# A minibinder against a bacterial NIPSNAP domain

On this bacterial NIPSNAP domain-containing protein, the binder covered a mostly helical surface bordered by strands. Arginines clustered on one side, a tyrosine and a tryptophan lay in the middle, and glutamates lined a helix leading away from them.

Target sequence: MISQLRIYTINKGQMGSWLKVFNEDLRPQLAEHGITVDGTWVDTENERFIWVRSFEDQADLEKKESAFYGSDKWLAGVDHVRGHLARRDITVINPVQA

Starting minibinder, 92 residues: GKEGRERKFQAILERAKASDNMDDRIEALHLIKKVAASEREAVEFAVEFLQKLRDDVGLSEEDLGSLLRQWRMIFGLSDESVRDIARRVLGQ

Modelled complex:
């Protein structure tokens, strides 16, 4: 399993509209492409949206991301989605055995 | 024409180089697909795109390999074309 830790700095005053966009537009599109959302969080300062998405392996990631980022729905809406974001920090992460 | 396609390619390349994120680079592959007029032109665009990300951004061989594999899927490139790109970009 390969996961991405995604930390988005949200434009000041836009967290409410960001959460609406994420839950109404982005999350359904991710589901249509079989991309698992493991969790979503907001930091205590209400400035960053933190989320994790996962894939079976590197090949699954490449297949799903190439399809998602080339989809008509994503391309039509990406400017609106990213217009909420001042910064995107993305780190590939792997599970740690307990 | 060819000059117009080249200008569009260069604009897409510059946006992909300016980004810190692989998301934007993957999106660029799809935009370049709409510009390329043939598999041969797609191969030449792929070589330049990956070489510039390697040279100007310092992208790792792992990430370059990932983009090449996605390029193959998106364009439906022949095995010969993929080997040619890999040789020219990754020294394989």
């Amino acid at each position: 399993m390969i996961s991405q830790l995604r930390i988005y700095t949200i434009n000041k005053g836009q967290m409410g509209s960001w959460l609406k966009v994420f839950n109404e537009d982005l999350r359904p599109q991710l589901a249509e492409h079989g991309i698992t959302v493991d969790g979503t969080w907001v930091d205590t300062e209400n400035e960053r949206f933190i989320w994790v998405r996962s894939f079976e392996d590197q090949a699954d990631l490449e297949k799903k991301e190439s399809a998602f980022y080339g989809s008509d729905k994503w391309l039509a809406g990406v400017d609106h989605v990213r217009g909420h974001l001042a910064r995107r920090d993305i780190t590939v992460i792997n599970p740690v055995q307990a | 024409g060819k000059e117009g396609r080249e200008r569009k390619f260069q604009a897409i390349l510059e946006r992909a180089k300016a980004s810190d994120n692989m998301d934007d680079r993957i999106e660029a592959l799809h935009l370049i697909k709409k510009v390329a007029a043939s598999e041969r032109e797609a191969v030449e665009f792929a070589v330049e795109f990956l070489q510039k990300l390697r040279d100007d951004v310092g992208l790792s061989e792992e990430d370059l390999g990932s983009l090449l594999r996605q390029w193959r899927m998106i364009f439906g490139l022949s095995d010969e074309s993929v080997r040619d790109i890999a040789r020219r970009v990754l020294g394989q």

Every structure and binding effect described here was predicted by computation, with nothing measured.

In the starting complex, binder helix 2 presented D23, D24 and E27 to target R6, R82 and R88, while binder I26 and H30 lay against target Y69. Binder helix 4 covered target E62, K63 and S66. Both chains had an E62 and an S66, so those names need care. Each design was made from the baseline, the best sequence up to that point, and compared with it.

## Design 1: S66N+Q70F

S66N+Q70F was predicted to diminish binding greatly. In helix 4, binder S66 had hydrogen-bonded to target E62, whereas the asparagine only grazed target Q58. The phenylalanine rested against target E62 and S66 as the glutamine had, but binder I26 and I74 lost their packing on target E65 and S66, respectively. Either the missing hydrogen bond or a bulky ring on a polar surface could have been responsible.

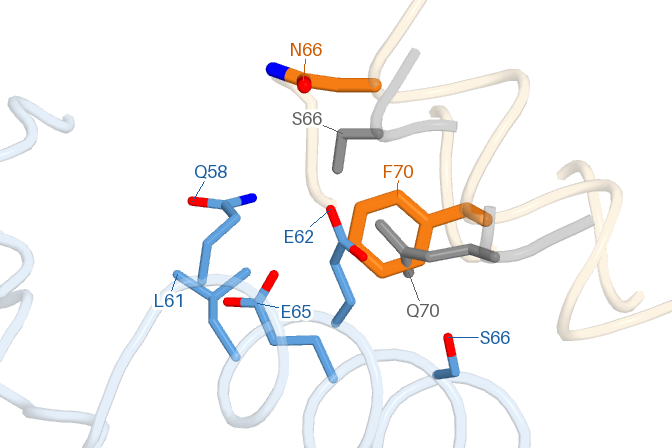
S66N+Q70F near target Q58, E62 and S66, with old side chains in gray, new ones in orange and target residues in blue. Only one of the repeated predictions is pictured each time, with dashes for its possible hydrogen bonds; the discussion ignores those that don't recur across predictions.

## Design 2: D23M

D23M was computed to be highly unfavorable. From helix 2, the aspartate had formed salt bridges with target R6 and R88, and had both hydrogen-bonded to and packed against target Y69. With methionine, the binder could not be placed reliably. The carboxylate's polar interactions probably outweighed any repulsion from nearby target E65.

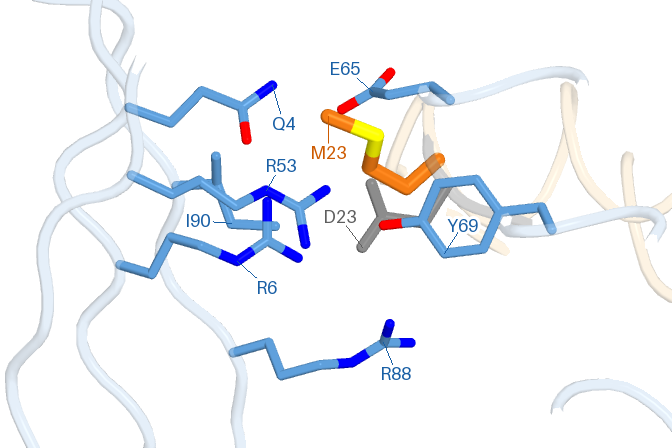
D23M among target R6, E65, Y69 and R88.

## Design 3: D23Y

The D23Y variant was expected to be a much weaker binder. Its position on the target was also uncertain, so no new contacts could be assigned. Tyrosine can form hydrogen bonds, but it is large and neutral. Together with the methionine result, this suggested that the site beside target R6 and R88 suited a small acid.

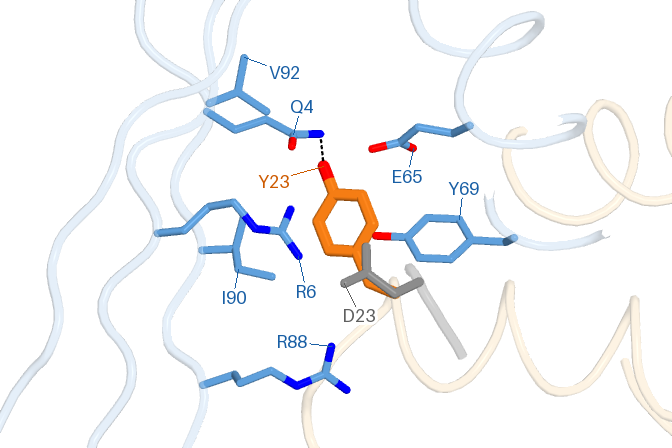
D23Y with target R6, Y69, R88 and I90.

## Design 4: H30F+K34V

H30F+K34V was predicted to be very harmful. In helix 2, binder H30 had lain against target Y69 and G70 and hydrogen-bonded to the backbone of target S66, while binder K34 only brushed target L75. The variant gave no trustworthy model of the complex. Phenylalanine keeps a ring but cannot make that hydrogen bond, which made it the likelier cause, although neither mutation was tested alone.

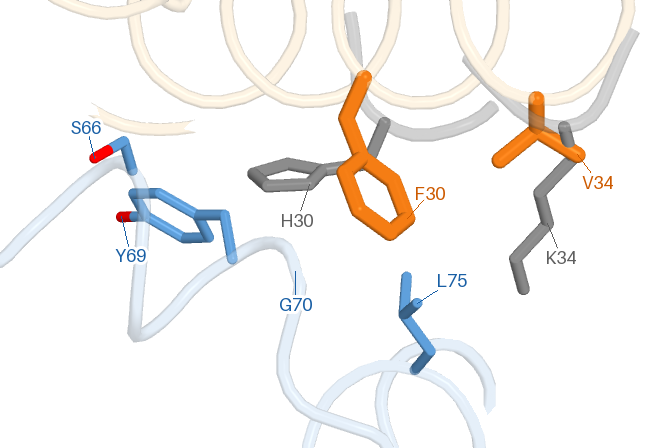
H30F+K34V laid onto the baseline's pose, beside target S66, Y69, G70 and L75.

## Design 5: E27V+M73Y

E27V+M73Y was far inferior by the score. Binder E27, in helix 2, had packed against target Y69, hydrogen-bonded to target W74 and paired with target R82. Valine kept only the packing. In helix 4, the new tyrosine touched target E62 and K63 just as the methionine had. The lost polar contacts pointed toward E27V, without clearing M73Y.

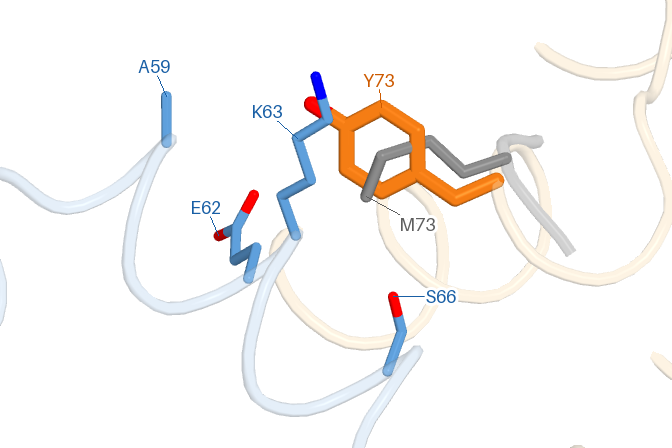
M73Y beside target E62, K63 and S66.

## Design 6: A11E+E27T

A11E+E27T was computed to be unfavorable. Binder position 11, in helix 1, had no lasting contact with the target as either residue. Threonine at binder position 27 preserved the hydrogen bond to target W74 but gave up target Y69 and R82, and binder I74 came away from target S66. A short, neutral side chain seemed able to do only part of the glutamate's job.

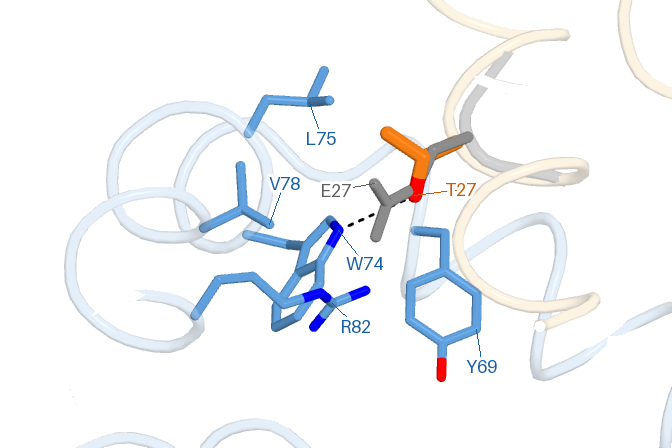
E27T with target Y69, W74 and R82.

## Design 7: N21Q+L59V

N21Q+L59V was predicted to boost binding. Both positions lay in binder loops. The asparagine had simply leaned on target I90, while the glutamine, one methylene longer, also packed against target R88 and hydrogen-bonded to its backbone. Binder position 59 made no steady contact before or after. The added reach was a plausible explanation, though an internal effect of L59V could not be excluded. Both mutations entered the baseline.

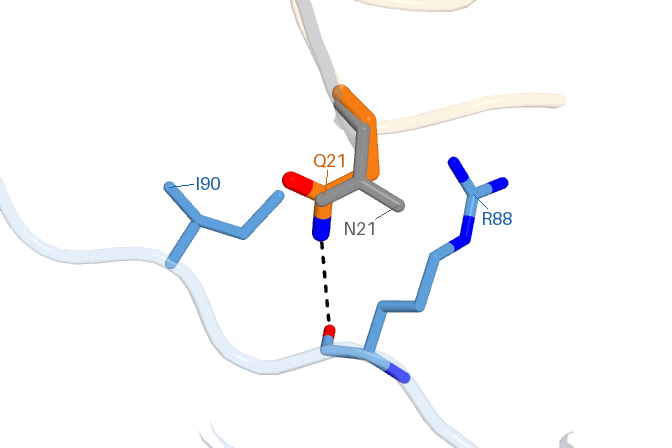
N21Q beside target R88 and I90.

## Design 8: E27F

With E27F, the design was expected to be a far weaker binder. The ring found hydrophobic company in target W74, L75 and V78, but the salt bridge to target R82 and the hydrogen bond to target W74 were gone. Binder I26, Q70 and I74 also lost packing on target E65 or S66. New nonpolar contact apparently could not pay for the missing carboxylate.

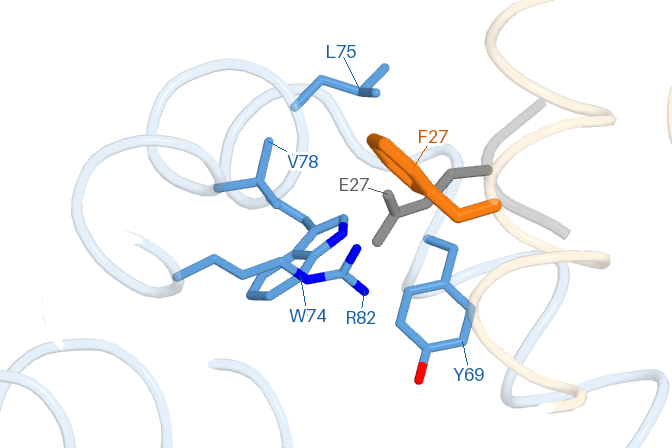
E27F among target W74, L75, V78 and R82.

## Design 9: I26Y

I26Y was predicted to diminish binding sharply. The isoleucine, in helix 2, had fitted against target E65 and Y69, and with tyrosine no dependable binding mode emerged. There may have been too little room for an aromatic ring at this central position.

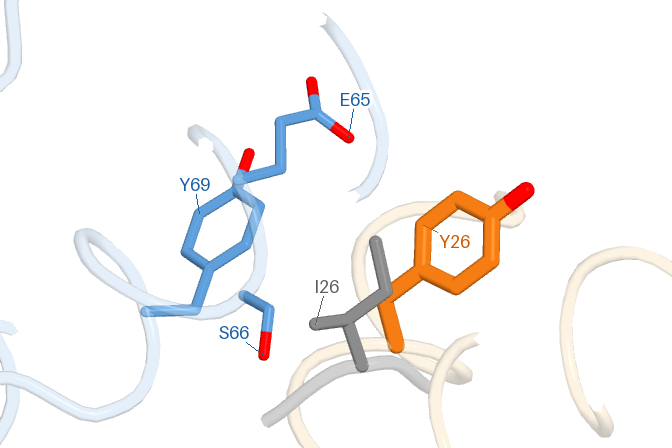
I26Y next to target E65, S66 and Y69.

## Design 10: E62R

E62R in the binder was computed to be favorable, and it was carried forward. Neither side chain at this helix 4 position held a contact with the target, although binder Q70 gained a hydrogen bond to the backbone of target S66. The charge reversal may have suited the target's acidic helix at long range, or subtly altered how helix 4 sat.

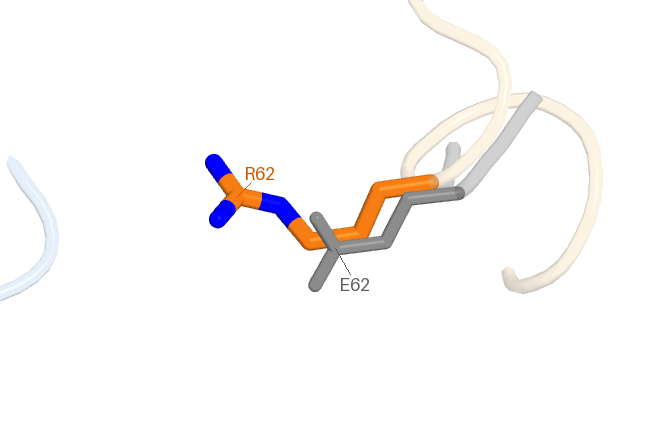
E62R on the binder, with no target residue close enough to be drawn.

## Design 11: M73E

M73E was predicted to be harmless but of no benefit, so the baseline kept methionine. That helix 4 residue had lain across target E62 and K63, whereas glutamate found no regular partner. Neighboring binder R69, Q70 and I74 each lost a contact, while binder Q21, E27 and H30 gained contacts with target I90, W74 and S66, respectively. The gains may have offset the losses.

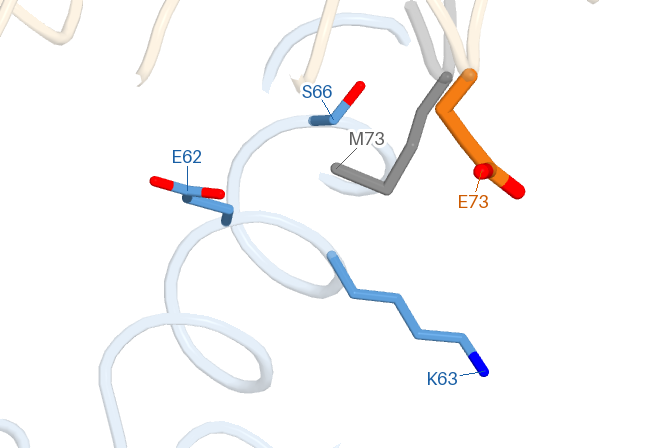
M73E near target E62, K63 and S66.

## Design 12: D24Q

D24Q was inferior by the score. The aspartate, in helix 2, had formed salt bridges with both target R82 and R88. Glutamine packed against the first and hydrogen-bonded to the second, but offered no charge. Binder D23 picked up a salt bridge to target R82 and lost its hydrogen bond to target Y69, a rearrangement that apparently fell short of replacing the missing acid.

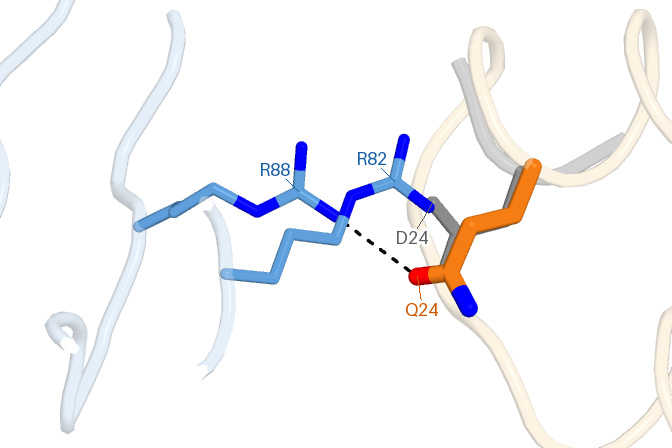
D24Q with target R82 and R88.

## Design 13: R62E+S66R

R62E+S66R was predicted to be harmful. Binder position 62 still made no steady contact. At binder position 66, arginine traded the serine's hydrogen bond to target E62 for glancing contact with target Q58, L61 and E62, and formed no salt bridge. Binder Q70 gained hydrogen bonds, but binder I26, R69 and Q70 lost packing. Because R62E undid an earlier gain, the cost could not be assigned to S66R.

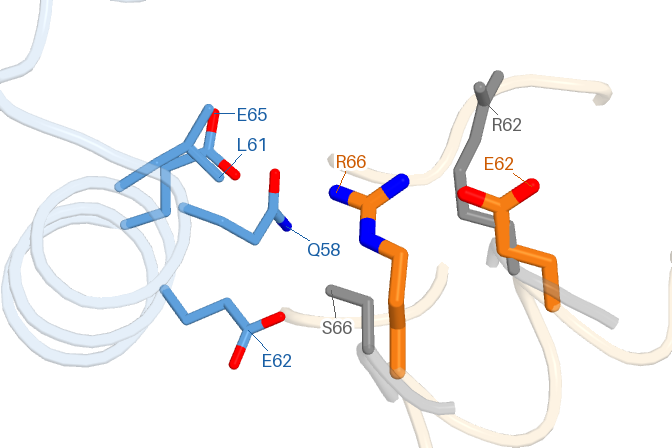
R62E+S66R with target Q58, L61, E62 and E65.

## Design 14: R25Y

The R25Y variant was expected to be a stronger binder and became the baseline. Although in helix 2, neither the arginine nor the tyrosine engaged the target consistently. The only new contact was packing between binder S66 and target E62, which hardly explained the result. Removing a positive charge from a helix that faced target arginines was one possible reason.

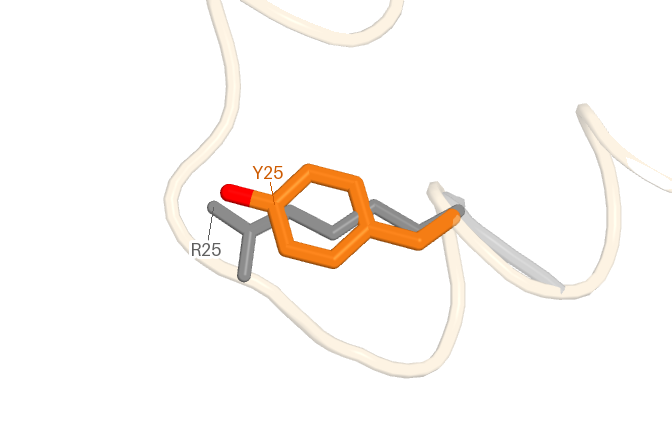
R25Y on the binder, with no target residue near enough to appear.

## Design 15: D24Y

D24Y was predicted to diminish binding. Tyrosine lay against target R82, but the salt bridges from this position to target R82 and R88 disappeared. Binder D23 switched from target R6 to R82, and binder Q21 lost its hydrogen bond to the backbone of target R88. As with glutamine, contact without charge seemed a poor substitute.

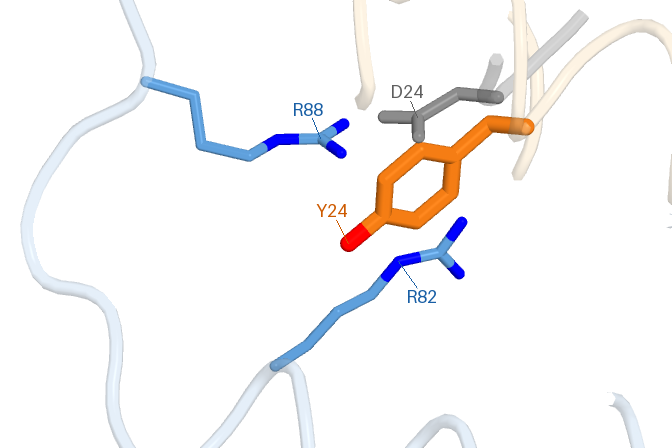
D24Y beside target R82 and R88.

## Design 16: E27T

E27T alone was computed to be strongly unfavorable. Threonine again held the hydrogen bond to target W74 while losing target Y69 and R82, and contacts from binder S66 and Q70 thinned. New salt bridges, from binder R15 to target D79 and binder D23 to target R82, did not appear to compensate. The penalty exceeded that in design 6, but the baselines differed, so A11E could not be credited with softening it.

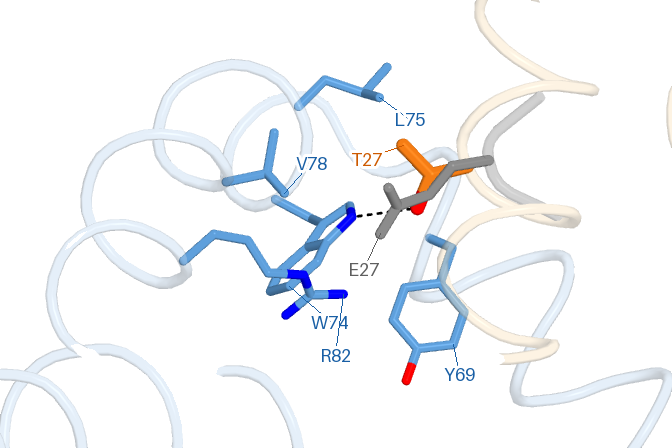
E27T among target Y69, W74, V78 and R82.

## The final design and what the target wants

The best sequence was design 14, which carried N21Q+R25Y+L59V+E62R. It was expected to be a much stronger binder than the start, and its interface was modelled with confidence.

Final sequence: GKEGRERKFQAILERAKASDQMDDYIEALHLIKKVAASEREAVEFAVEFLQKLRDDVGVSERDLGSLLRQWRMIFGLSDESVRDIARRVLGQ

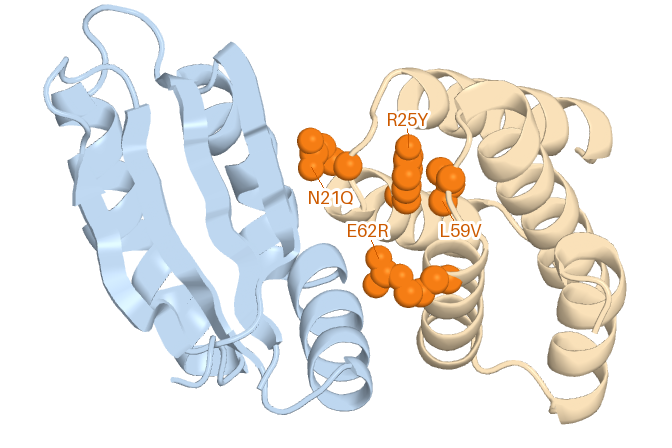
The whole final complex, with the target in pale blue, the binder in pale orange and the side chains that differ from the start as orange spheres.

Above all, the predictions favored an acidic face on binder helix 2: D23 toward target R6 and Y69, D24 toward target R82 and R88, and E27 toward target Y69, W74 and R82. Beside these, they favored the aliphatic binder I26 against target Y69 and, less certainly, a hydrogen-bonding ring at binder H30.

In helix 4, the best design held target E62 and S66 through polar binder S66, R69 and Q70, with packing from binder I74, while binder position 73 tolerated glutamate. The predicted gains lay at the margins, with glutamine at binder position 21 together with valine at 59, and with tyrosine at 25 and arginine at 62 outside direct contact. The predictions argued against replacing any of the three acids with a neutral residue, and against aromatic side chains at binder positions 23, 24, 26 and 27, even where the ring found packing of its own.